Designing a nanobody against a pentapeptide repeat protein

Our target was a pentapeptide repeat-containing protein from Gammaproteobacteria, and the sequence we used may be just one domain of it. The site we will be looking at is made up mostly of loops, with a small contribution from helix.

The target sequence: MKNTTAKWRNHDYLASIIDSIDSIVAGRPIIRDADLSGITIGPFAILEQLKTANLFESRISNTDLSYSKISGSANDSSFMNVSFESASLNGALLCRSEIKNCNFSKSKLAINMDDAICEKTDFVKARFAGGSCGVEYGGRRVKFMDCDFTGAVFERVEFRASTFINCIFADAKFKKCDLRGARFEAGVLPLAAQFEDMDIPSQCR

The starting binder, a 115-residue nanobody: QVQLVESGGGLVQAGGSLRLSCAASGFIVSSVIMYWYRQAPGKEREWVAAISPDGDRTEYADSVKGRFTISRDNAKNTVYLQMNSLKPEDTAVYYCYVIRKEEYWGQGTQVTVSA

A model of the two together, with the target as the first chain:
């Protein structure tokens, strides 16, 4: 369902997710098998009790968070088989988090993810965007394993000392990024033409 | 580098008003969510207000709704908290807050409301 406004007025739907909402409000949520698509977490949330909430130290699995808007910390979290399709995590923190078998296609990822580990995760047409003041956001020492970045856009972000193992970069673009120390292993390398207005990693020249 | 500098705190009698300022540098205040928090002695830091980048939406904690107003001046890259009808319960250190590459807090400014 692409239009999520109607379901957030539906009494039966809200009742079906109350345990998940209570878990988020309590902090350090543990959520399994939930449909939370379209949820907003942070000060602009529709649900009053979520306005001061975040996903810090969360453990979330088999859950639909597509089209969500998530702000605040999600540091030190575990996401397994979670959809963030078309979600906005702009301004969120995902440092030291584990992300496995997740879907971030078409997501907005102006995020900091230092020391995160992403495995078997879809970033098709995702946007890793920096801020207005040059290179901002991204992540240092991030490990991406078996991830798909087809059509993804990286603009004014850093991934210093990060490793991309067996990843797909078809039609991906890197513009004005800082990739010093990044390594590309075991997969097809990005082509030199995919880098714009930045130093091209030596492996990709 | 991100810096947040609060000012405008002080001693005021109950029923009075103060305006807090948060001068920001290293980012543009209209590009992110900006927050005010406060911490009373012996209590946990609590959210007070937030202002959105894209809709000029503002939100407030229930304890301050109707009395406090968050606003911004983009030309000065500054966020404000106008505090009216102050109560002794509003006594706290007030902090400006933003999430960019990490969490950034200002140094805080003390507001003391006397009976």
């Amino acid at each position: 369902m692409k239009n999520t406004t109607a379901k957030w007025r539906n009494h039966d739907y809200l009742a079906s997710i109350i345990d998940s909402i209570d878990s988020i409000v309590a902090g350090r949520p543990i959520i399994r098998d939930a449909d939370l698509s379209g949820i907003t977490i942070g000060p602009f949330a529709i649900l009053e009790q979520l306005k001061t909430a975040n996903l810090f130290e969360s453990r979330i699995s088999n859950t639909d968070l597509s089209y969500s808007k998530i702000s605040g910390s999600a540091n030190d979290s575990s996401f397994m088989n979670v959809s963030f399709e078309s979600a906005s995590l702009n301004g969120a923190l995902l440092c030291r988090s584990e992300i496995k078998n997740c879907n971030f296609s078409k997501s907005k990822l102006a995020i900091n993810m230092d020391d995160a580990i992403c495995e078997k995760t879809d970033f098709v047409k995702a946007r890793f965007a920096g801020g207005s003041c040059g290179v901002e956001y991204g992540g240092r020492r991030v490990k991406f394993m078996d991830c798909d970045f087809t059509g993804a856009v990286f603009e004014r972000v850093e991934f210093r000392a990060s490793t991309f193992i067996n990843c797909i970069f078809a039609d991906a673009k890197f513009k004005k990024c800082d990739l010093r120390g990044a390594r590309f292993e075991a997969g097809v390398l990005p082509l030199a033409a995919q880098f714009e207005d930045m130093d091209i990693p030596s492996q990709c020249r | 580098q991100v810096q947040l500098v609060e000012s405008g705190g002080g001693l005021v009698q109950a029923g009075g008003s103060l305006r807090l300022s948060c001068a920001a540098s290293g980012f543009i205040v209209s590009s992110v969510i900006m927050y005010w928090y406060r911490q009373a002695p012996g209590k946990e830091r609590e959210w007070v207000a937030a202002i959105s980048p894209d809709g000029d939406r503002t939100e407030y904690a229930d304890s301050v709704k109707g009395r406090f107003t968050i606003s911004r001046d983009n030309a000065k890259n500054t966020v404000y908290l106008q505090m009216n009808s102050l109560k002794p319960e509003d006594t706290a250190v007030y902090y400006c807050y933003v999430i960019r590459k990490e969490e950034y807090w200002g140094q805080g400014t003390q507001v003391t409301v006397s009976a």

Residues are numbered straight along each chain, with no antibody numbering scheme. On the target, the helical part of the site supplies Glu48 and Lys51. The loops supply Pro43, Phe44, Thr52, Ser71, Gly72, Gly91, Leu93 and Asn112, along with a stretch from Gly131 to Arg140.

Every structure and outcome you will hear about was computed, and none was measured. A script chose the edits, and each design was built on the best design so far and compared with it. When we began, the prediction could not place the nanobody on the target with any confidence.

1. We began in the binder's CDR3 with R100Y, and the predicted effect was strongly positive. With arginine there, we had no dependable complex to inspect. With tyrosine, the nanobody settled into place, and Tyr100 lay against the target's Tyr137. A plausible reading is that a broad, fairly rigid ring made a better partner for that aromatic side chain than a flexible, charged one did. This became the best design so far, and Tyr100 was carried forward.

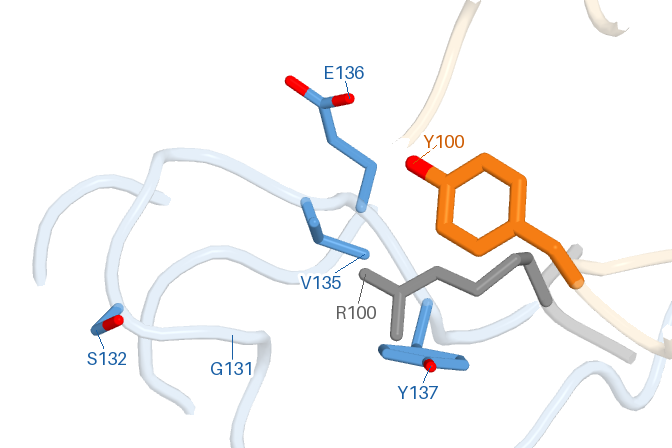
R100Y beside target residues Val135, Glu136 and Tyr137, with the old side chain in gray, the new one in orange and the target's residues in blue. Here and below, any dashes link polar atoms that lie close in one sampled model; the discussion ignores those that don't recur across predictions.

2. Next came S52Y, in CDR2, and its predicted effect was strongly negative. The binder's Ser52 had sat against the target's Phe44, and after the edit the prediction no longer settled on a binding mode. You might expect a tyrosine to welcome a neighboring phenylalanine, but a ring needs room. The likely trouble was that a space suited to serine could not take anything so large. We kept the serine.

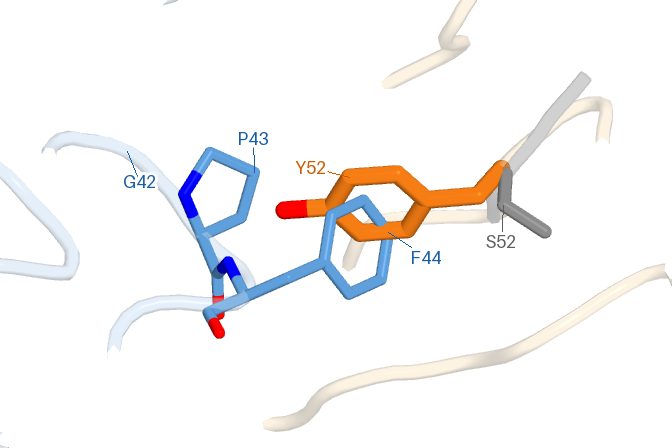
S52Y near target residues Gly42, Pro43 and Phe44, with the variant laid onto the earlier design's pose.

3. For Y35T, in CDR1, the predicted effect was large and negative. The binder's Tyr35 had rested on the target's Pro43, whereas threonine made no consistent contact with the target. Aromatic rings often sit well against the ring of a proline, and the short, branched threonine probably could not reach it. Tyr35 stayed.

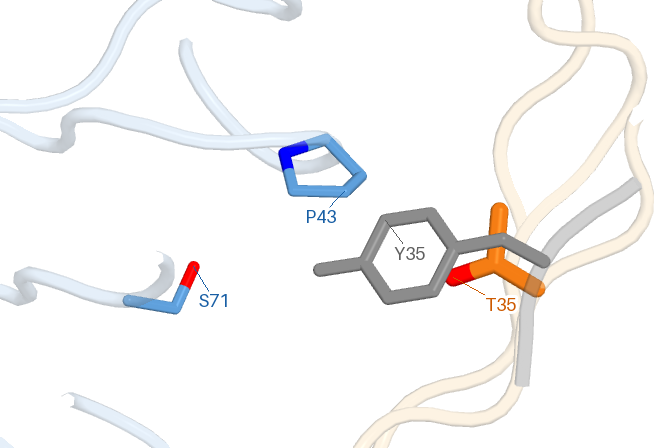
Y35T shown with target residues Pro43 and Ser71.

4. Back in CDR2, E59L had a strongly negative predicted effect. The binder's Glu59 had been doing double duty, lying against the target's Pro43 and Phe44 while forming a salt bridge with its Lys51. With leucine, the complex could no longer be modelled reliably. Leucine can offer a nonpolar surface but has no charge to offer a lysine, so the missing salt bridge is a reasonable suspect. The edit was dropped.

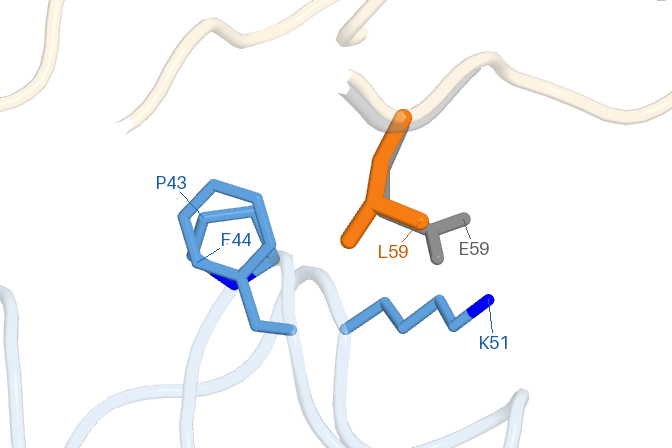
E59L with target residues Pro43, Phe44 and Lys51, the variant superimposed on the earlier design's pose.

5. We returned to position 35 with Y35H. The predicted effect was negative, though less severe than with threonine. Like the tyrosine before it, histidine touched the target's Pro43. That gave us an order: tyrosine, then histidine, then threonine. It suggests that a ring was useful here, and that histidine's smaller, more polar ring was only a partial substitute. We stayed with tyrosine.

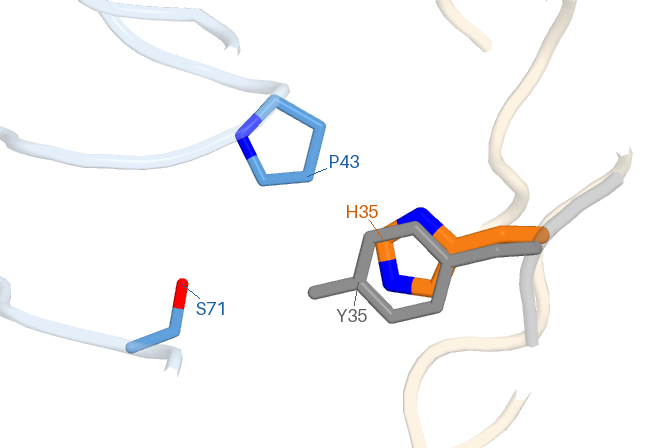
Y35H alongside target residues Pro43 and Ser71.

6. The pair S52M + K101W edited CDR2 and CDR3 together, and the predicted effect was heavily negative. Beforehand, the binder's Ser52 had touched the target's Phe44, and its Lys101 had lain against the target's Asn112 and Glu136, with a backbone hydrogen bond to Asn112. Afterward there was no trustworthy placement. Methionine may have crowded position 52, as tyrosine seemed to, but the bulky tryptophan could equally have been responsible. Neither edit was kept.

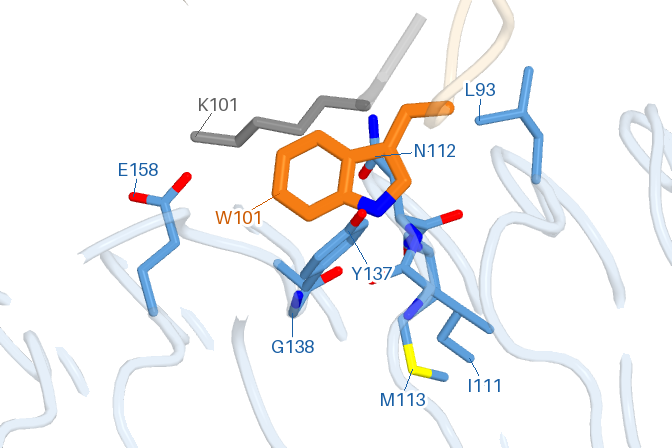
K101W among target residues Leu93, Asn112 and Tyr137, with the variant laid onto the earlier design's pose.

7. With S31E + K101A, in CDR1 and CDR3, we saw a large positive predicted effect. The binder's Ser31 had only grazed the target's Tyr137. Glu31 instead lay along the target's Gly131 and Ser132, and hydrogen-bonded to both the backbone and the side chain of that serine. A carboxylate is well suited to accepting such bonds from an exposed loop.

Meanwhile, the binder's Ala101 kept the backbone hydrogen bond to Asn112, which did not need a long side chain. It stopped resting against Asn112, stayed against Glu136 and picked up Tyr137. The binder's Glu103 also came into contact with the target's Leu93. We cannot divide the credit between the edits, and both went forward in the new best design so far.

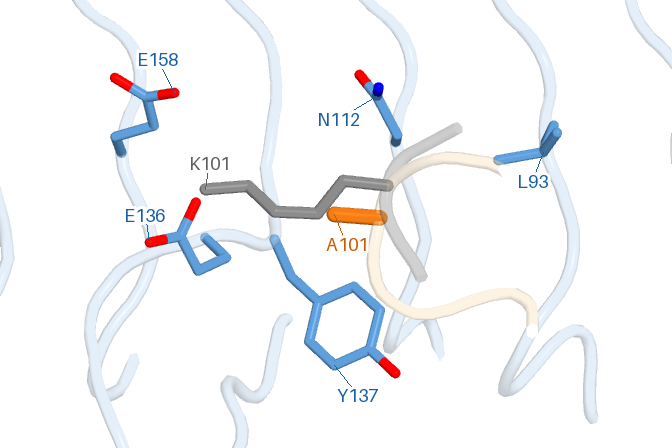
K101A shown with target residues Leu93, Asn112, Glu136 and Tyr137.

8. Then came E31N, whose predicted effect was sharply negative. The binder's Glu31 had held the target's Gly131 and Ser132, and with asparagine in its place the modelled complex became uncertain. Asparagine can form hydrogen bonds, but it is shorter and uncharged. Either difference could have mattered, and this design alone could not separate them. Glu31 was retained.

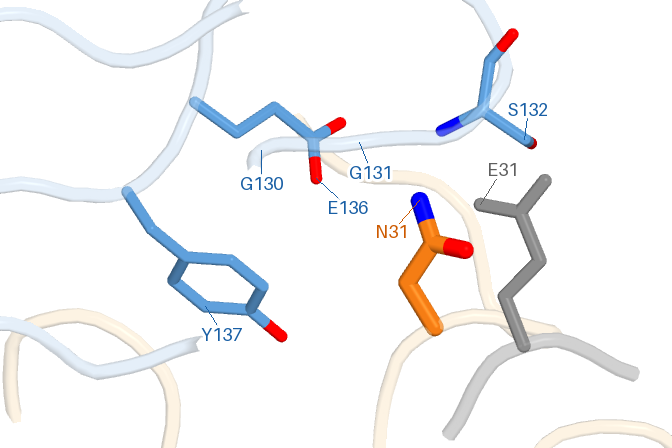
E31N near target residues Gly131, Ser132, Glu136 and Tyr137.

9. The predicted effect of T58D + I99S was negative. In CDR2, position 58 only brushed the target's Phe44, whether it was threonine or aspartate. In CDR3, the binder's Ile99 had been nestled against the target's Gly72 and Leu93, and serine exchanged those contacts for a hydrogen bond to the backbone of Gly91. The new bond may have been poor compensation for lost nonpolar contact, although the added charge at position 58 could also have contributed. We set both edits aside.

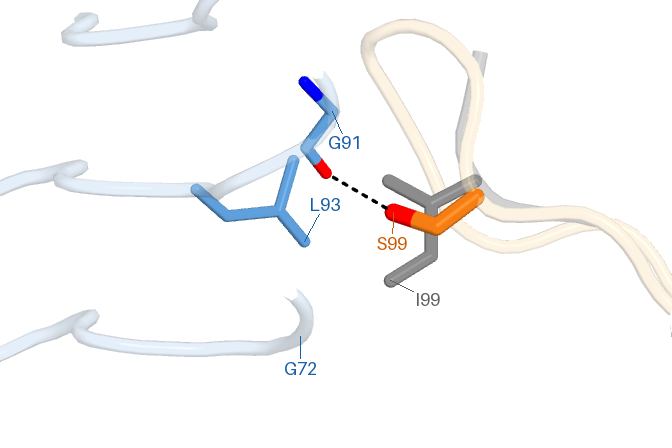
I99S with target residues Gly72, Gly91 and Leu93.

10. At position 31 again, E31D gave a negative predicted effect, milder than that of asparagine. Aspartate preserved the hydrogen bonds to the backbone and side chain of the target's Ser132, but it no longer lay snugly along Gly131 and Ser132. The binder's Ile28 gained a contact with Ser132, without making up the difference. Taking the variants together, we can infer that the carboxylate helped to secure the bonds, while glutamate's extra methylene improved the fit. Glutamate stayed.

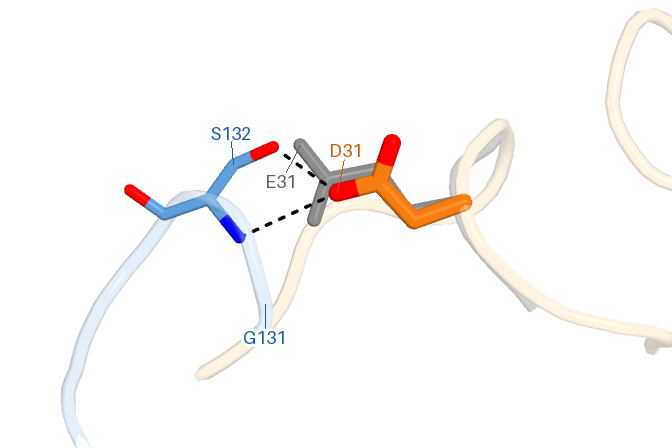
E31D beside target residues Gly131 and Ser132.

11. For I28Y + Y100L, the predicted effect was strongly negative. In CDR1, the binder's Ile28 had touched the target's Cys133, and tyrosine extended that contact to Ser132. In CDR3, Tyr100 had been lying against the target's Glu136 and Tyr137, whereas leucine met Val135 and Tyr137. The neighboring Ala101 also lost its contact with Tyr137. Removing the ring may have loosened CDR3 on this loop, which would agree with design 1, but the edit at position 28 cannot be excluded. Neither was carried forward.

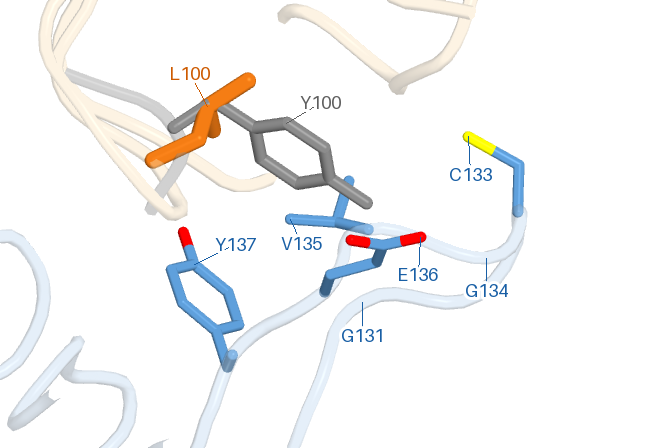
Y100L shown with target residues Val135, Glu136 and Tyr137.

12. With T58R, in CDR2, the predicted effect was essentially neutral. Arginine, like threonine, made only glancing contact with the target's Phe44. That such a different side chain changed so little suggests that this position sat at the margin of the interface. The best design so far was unchanged.

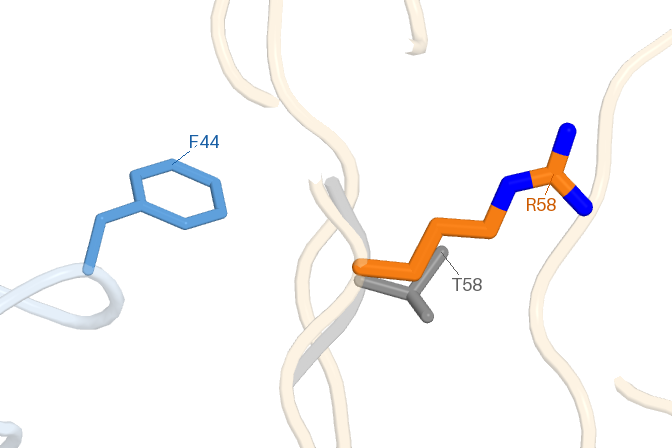
T58R next to target residue Phe44.

13. G26A + I51K came next, with a negligible predicted effect. In CDR1, position 26 skimmed the target's Cys133 both before and after the edit, and in CDR2, position 51 did the same with Phe44. Neither appeared to contribute much directly to the interface, and we kept Gly26 and Ile51.

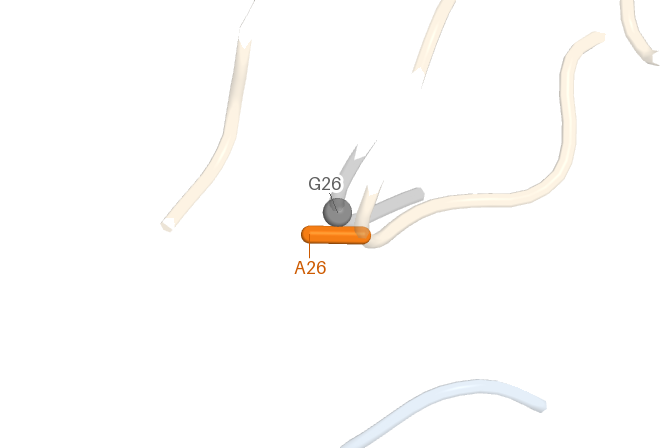
G26A in close-up, with no target residue near enough to be drawn.

14. In CDR1, I28N also had a roughly neutral predicted effect. Asparagine maintained the contact that isoleucine had made with the target's Cys133, and added a hydrogen bond to Ser132. Why did the extra bond not help? Perhaps it merely replaced a bond to water, or was offset by the loss of nonpolar surface. Ile28 remained in place.

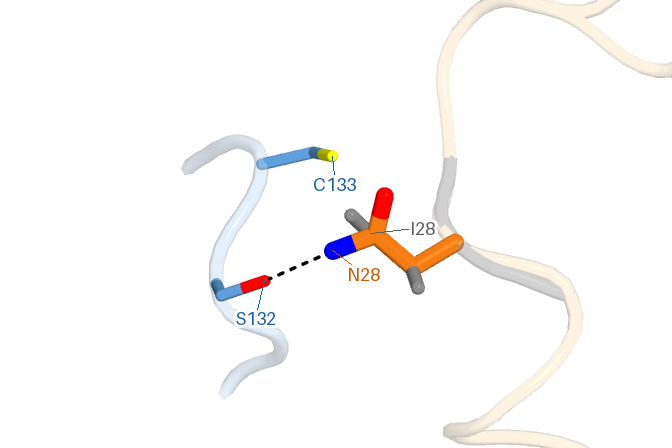
I28N with target residues Ser132 and Cys133.

15. Y35D + A50Y edited CDR1 and CDR2, and the predicted effect was severely negative. The binder's Tyr35 and Ala50 had both rested on the target's Pro43. Now the nanobody adopted a different pose, in which both new residues touched the target's Glu136, bringing Asp35 close to another negative charge. Losing the ring at position 35, adding bulk at position 50, or both, may have undone the fit around the proline. We discarded the pair.

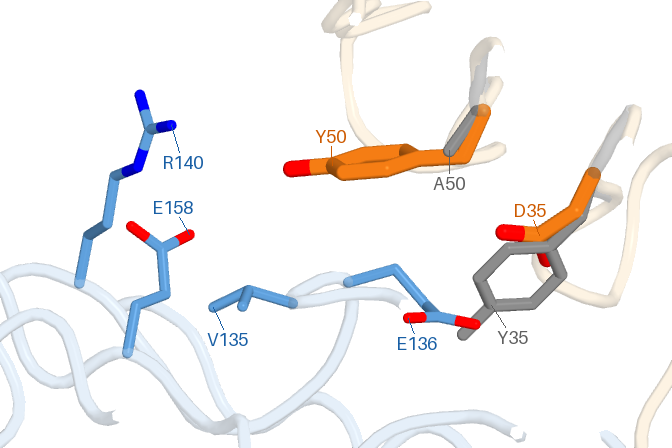
Y35D + A50Y near target residues Val135, Glu136 and Arg140, with the old binder laid onto the new pose.

16. For Y35E + A101P, the predicted effect was large and negative. The binder's Tyr35 had covered the target's Pro43, while Ala101 had touched Glu136 and Tyr137 and made its backbone hydrogen bond to Asn112. After the edits, no convincing pose emerged. Glutamate removed the ring at position 35, and proline, which has no backbone NH and restricts the shape of a loop, may have disrupted CDR3. Either could have been enough, and neither was kept.

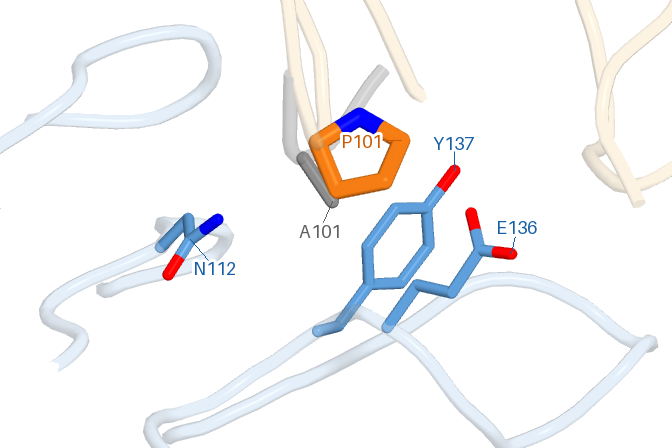
A101P alongside target residues Asn112, Glu136 and Tyr137.

17. E102R reversed a charge in CDR3, and the predicted effect was positive. The binder's Glu102 had made only faint contact with the target's Leu93 and Asn112. Arg102 sat near the target's Arg140, a like charge that we would ordinarily count against it. The contacts therefore did not explain the gain. This became the best design so far, and Arg102 was carried forward.

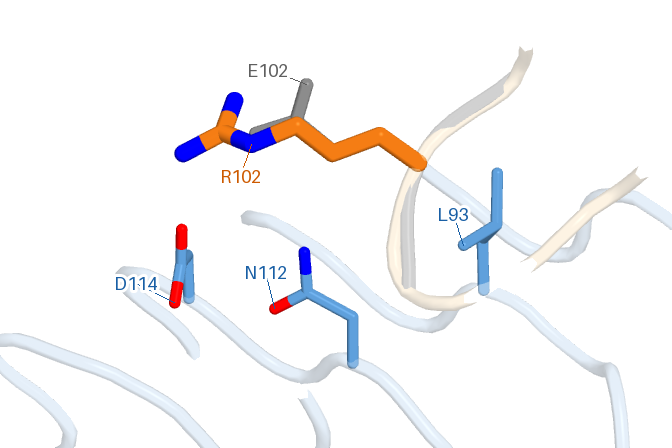
E102R shown with target residues Leu93, Asn112 and Asp114.

18. Y100Q + R102A, both in CDR3, had a negative predicted effect. Glutamine still touched the target's Tyr137, but lost the contact that Tyr100 had made with Glu136. Alanine removed the positive charge near the target's Arg140 and only grazed Leu93. Each edit took away a residue that had helped when introduced alone, so both may have contributed. We kept Tyr100 and Arg102.

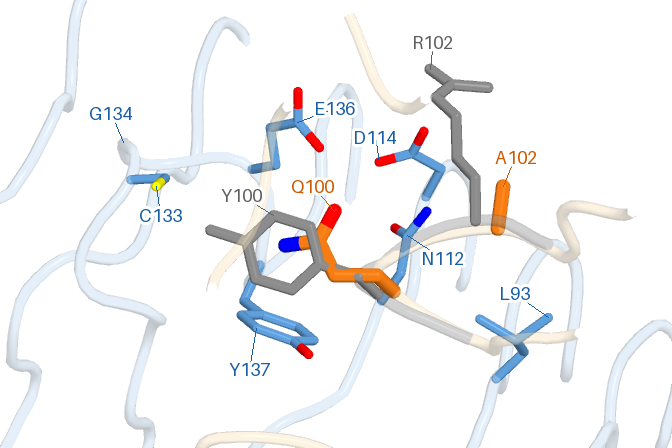
Y100Q + R102A among target residues Leu93, Asn112, Glu136 and Tyr137.

The best design overall was design 17, carrying S31E + R100Y + K101A + E102R. It fared far better than the start in the predictions, and its interface was modelled with confidence.

Its sequence: QVQLVESGGGLVQAGGSLRLSCAASGFIVSEVIMYWYRQAPGKEREWVAAISPDGDRTEYADSVKGRFTISRDNAKNTVYLQMNSLKPEDTAVYYCYVIYAREYWGQGTQVTVSA

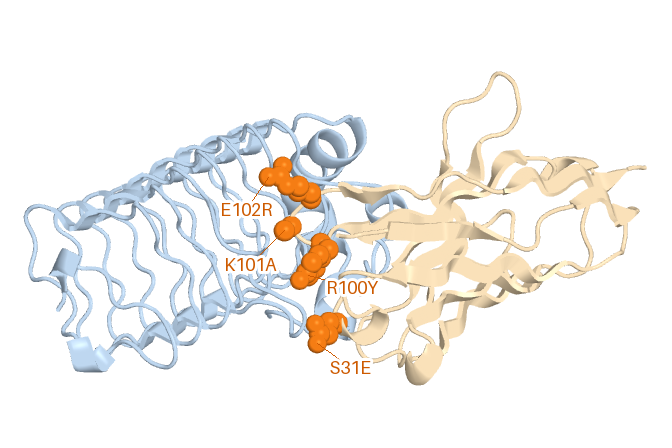
The whole final complex, with the target in pale blue, the binder in pale orange and the side chains that differ from the start as orange spheres.

So what did this target want from a binder? Around its Pro43 and Phe44, the predictions favored a tyrosine ring at binder position 35, a small serine at 52, and a glutamate at 59 that could reach the target's Lys51. The binder's Ile33, Ala50 and Arg57 completed that patch, along with the framework residue Trp47. Nearby, the binder's Lys65 formed a salt bridge with the target's Glu48.

Along the target's loop from Gly131 to Tyr137, the predictions favored glutamate at binder position 31, with both the charge and the length to engage Ser132, and tyrosine at 100, against Glu136 and Tyr137. The preferred CDR3 also had a nonpolar Ile99 against the target's Leu93 and a small Ala101 whose backbone bonded to Asn112, though neither position was tested alone. Arginine was favored at 102 for reasons that remained unclear, while positions 26, 28, 51 and 58 tolerated at least some change.

The predictions argued against bulk at position 52, against shortening or neutralizing the glutamate at 31, against losing the charge at 59, and against giving up the tyrosines at 35 and 100. With less certainty, they also discouraged tryptophan or proline at 101. Above all, they favored side chains that fitted closely against the target's loops, since an added hydrogen bond did not by itself ensure better predicted binding.